Researcher: The target is nicotinamide-nucleotide adenylyltransferase from the TACK group.

Target sequence: MDGLLIGRFQPFHLGHLDAVLFGLSRTENLFIGIGSSNKSNERKNPFSAEERTEMIISSIESSMIDRLKIFDIPDVDNHEKWTFEIDQIVPKYDVVFSNDEFTKTLFERRKIDVIPVVLKDREKFSGTNIRNLITDDKNWQDLVPRGTRKVLDKINAIERLKNL

Starting minibinder: MEERVRKALRYLESRGLKAEVERDEEYVVIKRRAVRIYIRENAFVYKVLGNDLPSDGGKRREIDEILREIKEELRR

The two are predicted to dock like this:
Amino acid sequence: MDGLLIGRFQPFHLGHLDAVLFGLSRTENLFIGIGSSNKSNERKNPFSAEERTEMIISSIESSMIDRLKIFDIPDVDNHEKWTFEIDQIVPKYDVVFSNDEFTKTLFERRKIDVIPVVLKDREKFSGTNIRNLITDDKNWQDLVPRGTRKVLDKINAIERLKNL
Amino acid sequence: MEERVRKALRYLESRGLKAEVERDEEYVVIKRRAVRIYIRENAFVYKVLGNDLPSDGGKRREIDEILREIKEELRR
């Protein structure tokens, strides 16, 4: 059984890491879709798909990482076609891991099972909250894995976010 | 890690395929068309770029075949 997990990962944070580890515990291979892969350098999408890829691969232990495959999922104009566009990119998957109600609705219309991911402290581990904390340089490091921190330091993320 | 990088490069060369190599502090990236192979210690992960995807419906099968071949070579 193979699974699909899609997120924007702006940035990749500990909530995302928990979701990835949960998906890996339920599947042979986990496909990770980087959503809005064609967007960067804007308020809601400050980091490129490549930067987000680096965050992910630097945050997963070597014993698990070769069960991952990563795919860029660009935005599409028609949301109802979104899941079919994903199928043109990603290998066959049997289940989707998501807490997003819009994502769940779209995949379930196609009779694809959606498995919710247990998230602790959803508001604390949100991309919006974490981006705000990075902008203000206030206690964001405890919310991201070390791999994400290394990438954010390398690209001077605080300065980038302040100028967006 | 270096042994896996060397194997992957020799395999690609033996097939007449050219690839770029980028090195970072934690990993090495082998770049070939829409495929990226991130090699970190004793592990690797494949990434497929969305903006380089084939334009017709048979292209996912081509990408899958390339990924399978590289994965099998790296695991030898």

Modeller: Every structure and binding outcome here is computed from modelled complexes, not measured.

Researcher: The first round swaps the binder's Gly50 to Arg and Arg60 to Val. Would that mature affinity?

Modeller: No, it is predicted to erode affinity, and the complex has no reliable pose. Gly50 only grazes the target's Asp72, while Arg60 hydrogen-bonds to the backbone of the target's Asp87. Valine's side chain cannot make that bond, and arginine at 50 may crowd the interface.

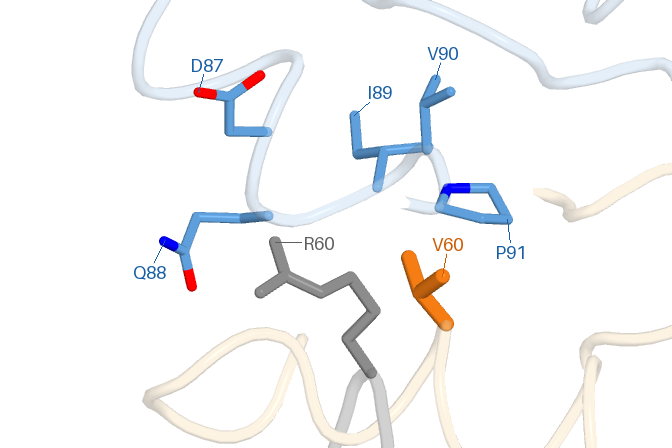
Arg60 to Val, laid onto the earlier pose near target Asp87 and Ile89, with the old side chain gray, the new orange and target residues blue. Dashes in these pictures mark polar contacts in a single prediction; the discussion ignores those that don't recur across predictions.

Researcher: Is binding enhanced by Glu26 to Trp with Tyr38 to His?

Modeller: No, predicted binding is diminished, and the pose is uncertain. Glu26 forms a salt bridge with target Lys150 and a hydrogen bond with Ser58. Tyr38 rests against the target's Thr53 and Ile57 and hydrogen-bonds to its Glu50. Tryptophan removes the charge and histidine offers less nonpolar surface, so either could be responsible.

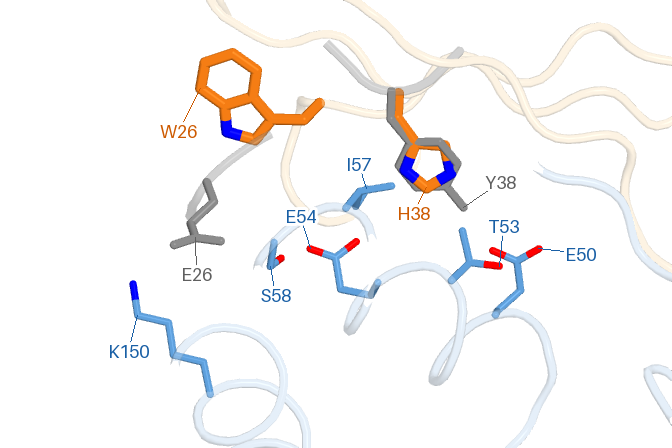
Tyr38 to His and Glu26 to Trp, with target Glu50, Thr53, Ile57 and Lys150.

Researcher: What is expected of Tyr38 to Lys with Val45 to Ile?

Modeller: Binding is likely impaired relative to the running best, with no dependable placement. Val45 sits on a strand, against a hydrophobic patch of target Ile57, Ile65, Leu68 and Ile70. Isoleucine keeps that chemistry but may fit differently, while lysine gives up the ring at 38.

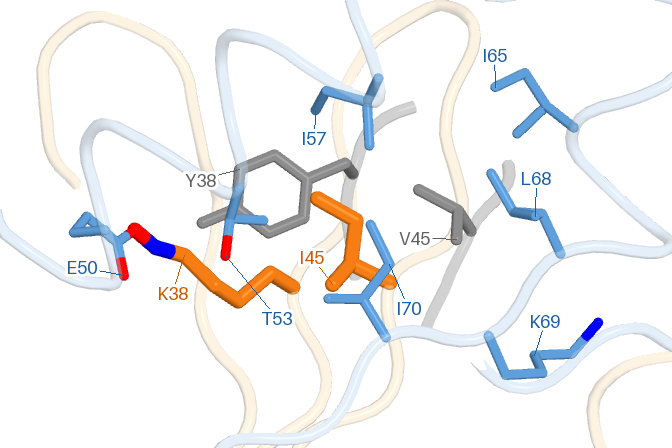
Val45 to Ile and Tyr38 to Lys, with target Thr53, Ile57, Ile65 and Ile70.

Researcher: Is binding lower or higher after Tyr27 to Gly, Tyr38 to Phe, Pro54 to Leu and Arg60 to Lys?

Modeller: Lower, in the prediction, with the pose unresolved. Glycine removes the loop side chain that leans on and hydrogen-bonds to target Glu54, and phenylalanine lacks the hydroxyl that reaches target Glu50. The binder's Pro54 has no stable contact to lose. The four effects cannot be separated.

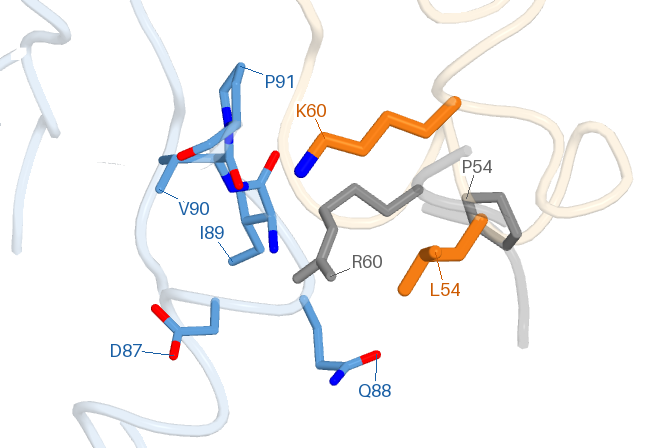
Arg60 to Lys and Pro54 to Leu, with target Asp87, Gln88 and Ile89.

Researcher: Which way do Tyr27 to Leu, Val45 to Ile, Lys47 to Tyr and Leu49 to Lys push binding?

Modeller: Downward, by prediction, and no pose is trustworthy. Lys47 pairs with two target acids, Glu50 and Asp72, and hydrogen-bonds to Thr53. Tyrosine cannot replace those salt bridges, a plausible cost, though Tyr27's hydrogen bond goes too.

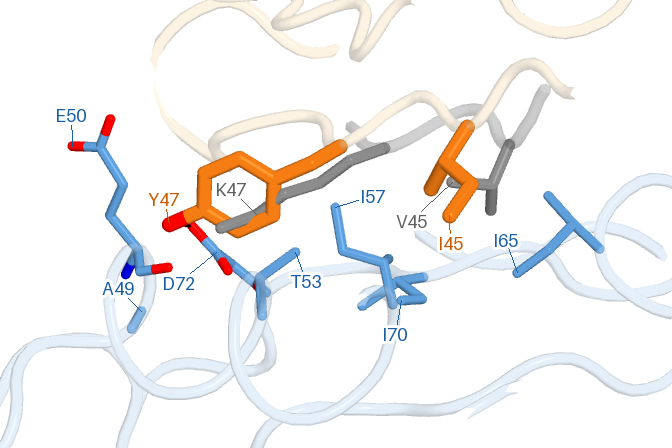
Lys47 to Tyr and Val45 to Ile, with target Glu50, Thr53, Ile70 and Asp72.

Researcher: Would Glu26 to Arg with Glu41 to Met improve affinity?

Modeller: No, computed affinity falls and the docking is uncertain. Arginine puts a positive charge where Glu26 pairs with target Lys150, so repulsion is a reasonable guess. Glu41 only brushes target Ser62, but its swap may also matter.

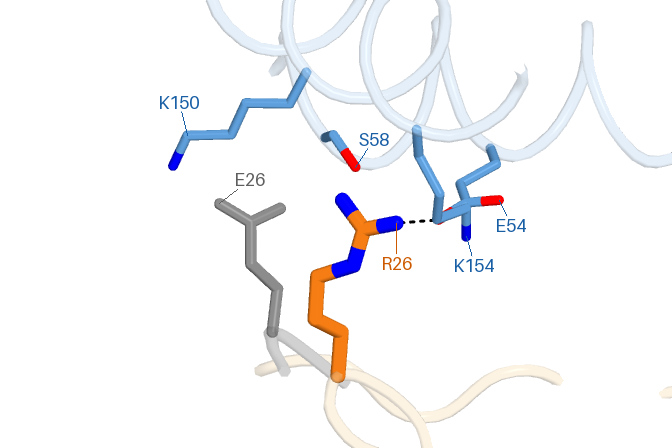
Glu26 to Arg, with target Ser58, Lys150 and Lys154.

Researcher: Do Glu26 to Arg, Arg40 to Leu, Leu53 to Val and Arg60 to Asn enhance binding?

Modeller: No, it is predicted to diminish, without a settled pose. Besides the charge reversal, leucine cannot reproduce Arg40's hydrogen bonds to the backbone of target Ile57 and Ile60. The shorter residues at 53 and 60 may also fall short of target Ile89 and Asp87.

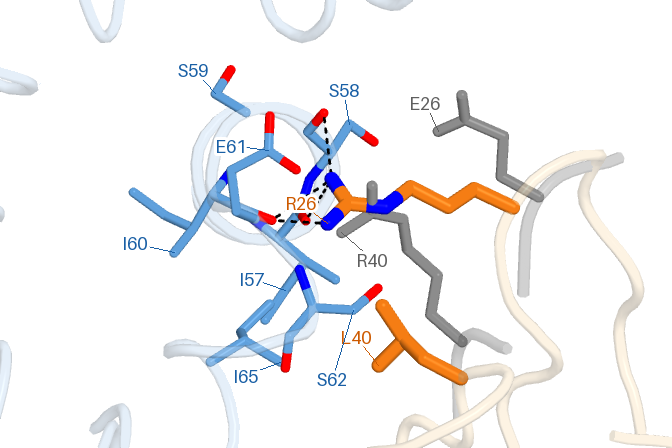
Glu26 to Arg and Arg40 to Leu, with target Ile57, Ser58 and Ile60.

Researcher: What is the outlook for Tyr38 to Phe, Val45 to Ala, Leu49 to Met and Arg60 to Leu?

Modeller: Likely weaker binding than the running best, with no convincing pose. Alanine would leave the target's hydrophobic patch less covered, and the swaps at 38 and 60 each remove a hydrogen-bonding group. Leu49 hardly meets the target.

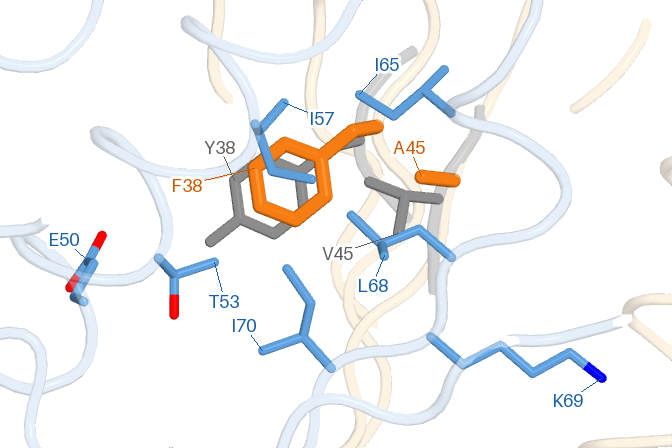
Val45 to Ala and Tyr38 to Phe, with target Glu50, Ile57, Ile65 and Ile70.

Researcher: Is binding lower or higher with Arg32 to Tyr and Tyr38 to Phe?

Modeller: Predicted lower, and the pose is doubtful. Arg32 has no lasting target contact, which casts suspicion on the lost hydroxyl at 38. However, changing strand residue 32 could disturb the binder's own fold.

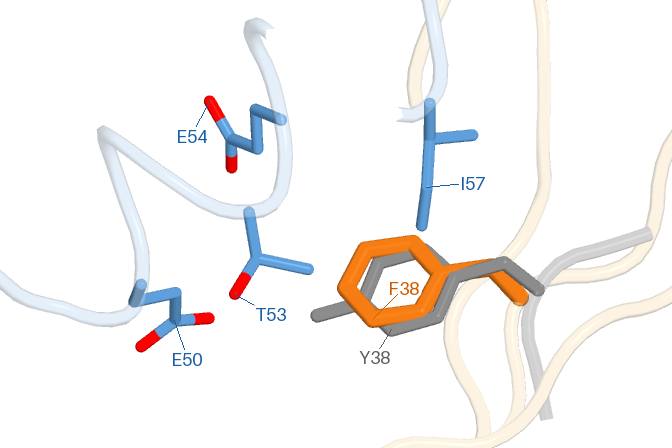
Tyr38 to Phe, with target Glu50, Thr53 and Ile57.

Researcher: Where do Tyr46 to His, Leu49 to Tyr, Leu53 to Gln and Arg75 to Leu take binding?

Modeller: Downward in the model, with no secure pose. Tyr46 lies against target Lys69, Leu53 against target Ile89, and Arg75 forms a salt bridge with target Asp66. The first two become more polar and the third loses its charge, so several contacts may suffer.

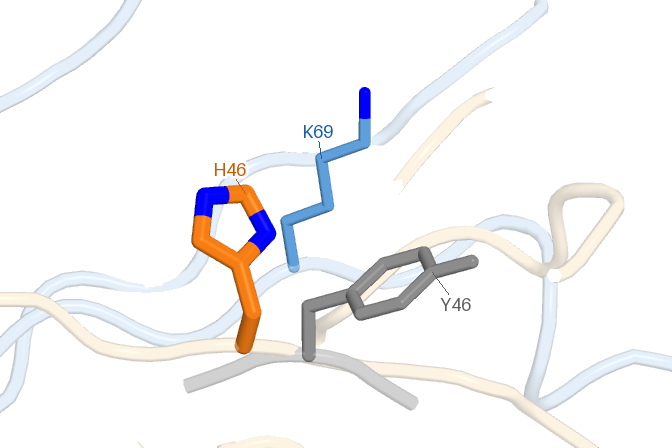
Tyr46 to His, laid onto the earlier pose beside target Lys69.

Researcher: Would Val45 to Leu, Tyr46 to Phe, Pro54 to Leu and Ser55 to Asn mature affinity?

Modeller: Yes, predicted affinity rises greatly, and this becomes the running best. Leu54, in a binder helix, now packs against target Gln88 and Ile89, where proline made no steady contact. Phe46 keeps both the contact with target Lys69 and the backbone hydrogen bond to Ile70. Leu45 touches less of the patch, just target Ile65 and Ile70, and Asn55 stays out of contact. Elsewhere, binder Ala43 reaches target Ile65 and binder Lys31 pairs with target Glu50, although binder Glu22 also nears that acid.

The added nonpolar contact at 54 is an attractive explanation, but it is not isolated, and the same swap belonged to a losing combination earlier.

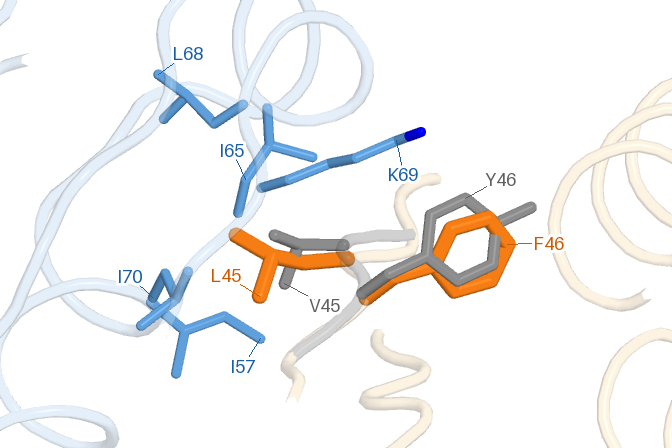
Val45 to Leu and Tyr46 to Phe, with target Ile65, Lys69 and Ile70.

Researcher: Is binding enhanced by Phe46 to Asp with Arg60 to Tyr?

Modeller: No, it is predicted to diminish sharply. Asp46 gains a salt bridge with target Lys69. Tyr60 trades arginine's current contact with target Ile89 for packing on Phe71 and Pro91 and a hydrogen bond to Lys69. These gains don't explain the drop, though taking water away from aspartate may cost more than the bridge returns.

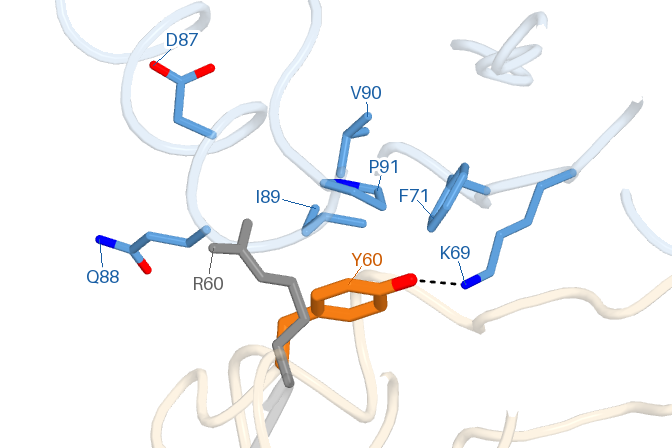
Arg60 to Tyr, with target Lys69, Phe71, Ile89 and Pro91.

Researcher: What is expected from Glu41 to Asp, Leu45 to Met, Phe46 to Ala and Arg60 to Leu?

Modeller: Binding is likely much impaired against the running best. Ala46 keeps its backbone bond but leaves target Lys69, Leu60 loses touch with the target, and binder Lys31 loses its salt bridge. Those losses seem to outweigh the gains, which include Met45 covering the whole patch and Asp41 hydrogen-bonding to target Ser62.

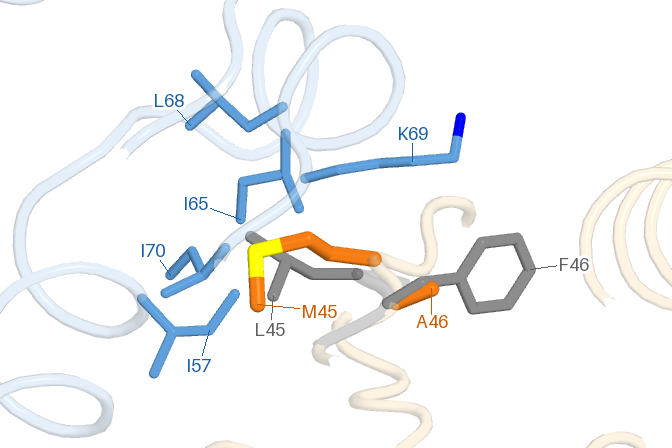
Leu45 to Met and Phe46 to Ala, with target Ile57, Ile65, Leu68, Lys69 and Ile70.

Researcher: Is binding lower or higher after Asn42 to Asp and Asn51 to Glu?

Modeller: Predicted higher, so both swaps join the running best. In its loop, Asp42 settles against target Ser62, which asparagine only skimmed. Glu51 keeps the contact with target Pro74, and Leu45 now reaches target Leu68. Neither acid gains a salt bridge, so a subtly closer fit is only a tentative explanation.

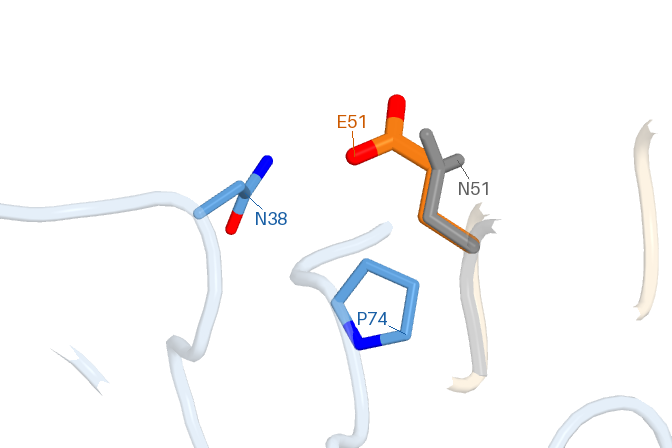
Asn51 to Glu, with target Asn38 and Pro74.

Researcher: In which direction do Phe46 to Tyr, Val48 to Thr, Leu49 to Asp and Leu54 to Met push binding?

Modeller: Steeply downward, by prediction, with no credible pose. Val48 packs against target Phe71 and makes backbone hydrogen bonds to Ile70 and Asp72. Threonine adds polarity to that strand pairing, and Asp49 might repel target Asp72. Methionine also replaces a leucine now touching target Glu85, Gln88 and Ile89.

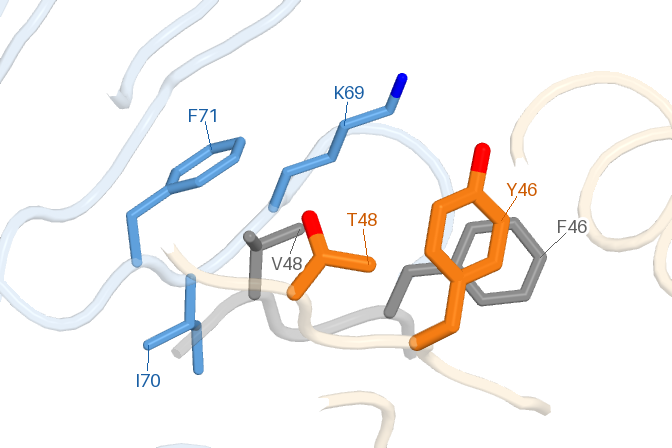
Val48 to Thr and Phe46 to Tyr, with target Lys69, Ile70 and Phe71.

Researcher: Would Glu51 to Arg with Leu53 to Gly count as affinity-maturing?

Modeller: No, modelled affinity erodes badly. Arg51 exchanges packing on target Pro74 for a salt bridge with Glu85, while Gly53 abandons target Ile89. Binder Leu54 also loses target Glu85 and Gln88, and Gly50 loses its backbone bond to target Asp72. Glycine may loosen this helix, which would explain its neighbours' losses.

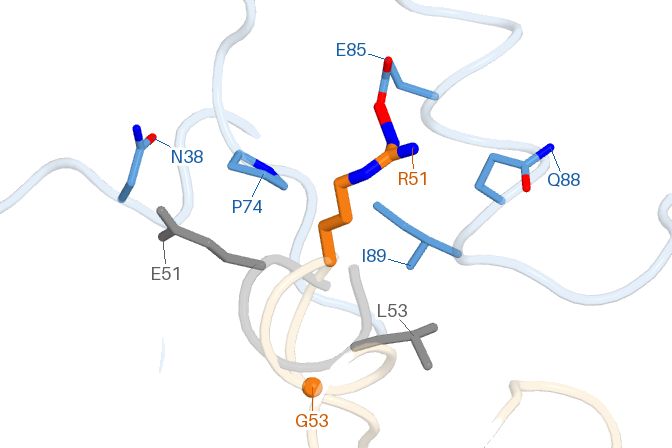
Glu51 to Arg and Leu53 to Gly, with target Pro74, Glu85 and Ile89.

Researcher: Do Arg60 to Lys and Arg75 to Lys enhance binding?

Modeller: No, predicted binding is essentially unaltered, and the running best stands. Lys75 keeps the salt bridge with target Asp66. Arg60 lies along target Ile89, Val90 and Pro91, whereas Lys60 lies along Gln88, Ile89 and Val90 and hydrogen-bonds to the backbone of Asp87 and Val90. A long, positive side chain seems sufficient at both sites.

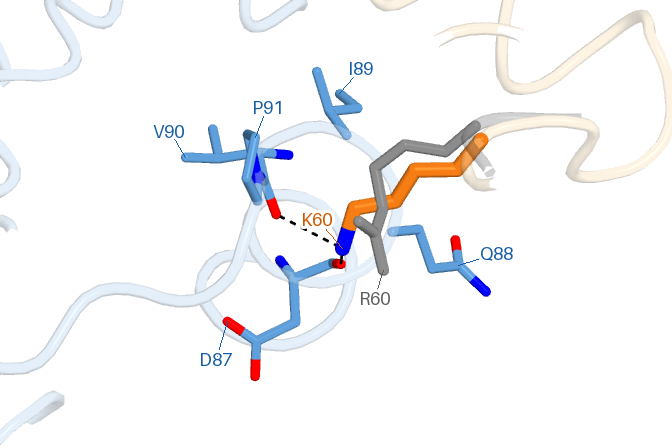
Arg60 to Lys, with target Asp87, Gln88, Ile89, Val90 and Pro91.

Researcher: Which design is best overall?

Modeller: The one carrying Asn42 to Asp, Val45 to Leu, Tyr46 to Phe, Asn51 to Glu, Pro54 to Leu and Ser55 to Asn. It is predicted to bind far better than the start, with a confidently modelled interface.

Its sequence is: MEERVRKALRYLESRGLKAEVERDEEYVVIKRRAVRIYIREDAFLFKVLGEDLLNDGGKRREIDEILREIKEELRR

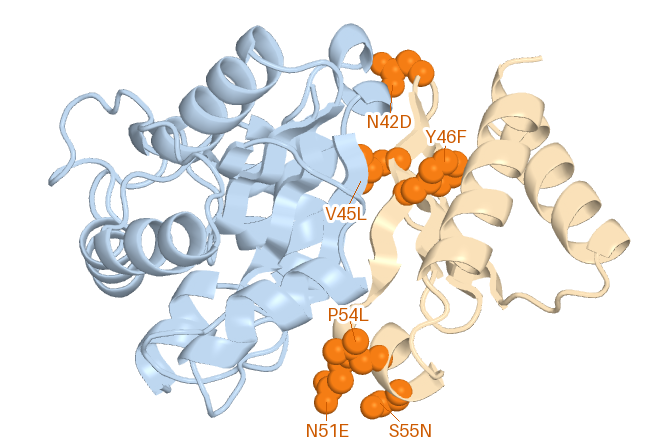
The whole final complex, with the target pale blue, the binder pale orange and side chains that differ from the start as orange spheres.

Researcher: What does this target want from a binder?

Modeller: The predictions favor a strand that pairs with the backbone of target Ile70 and Asp72, flanked by nonpolar packing. On the binder, that means Leu45 on the hydrophobic patch, a ring at 46 against target Lys69, Val48 against target Phe71, and leucines at 53 and 54 against target Ile89.

Around that core, they favor keeping tyrosines at 27 and 38, Arg40 for backbone hydrogen bonds, and acids at 42 and 51. Charges should complement the target: binder Asp24 and Glu26 face Lys154 and Lys150, binder Lys31 and Lys47 face Glu50 and Asp72, and Arg75 faces Asp66. Arginine or lysine suits both 60 and 75.

They disfavor reversing the charge at 26, shrinking 46 or 53, making 48 polar, and trading packing for a new salt bridge. Since every swap came with others, these preferences remain inferences about individual positions.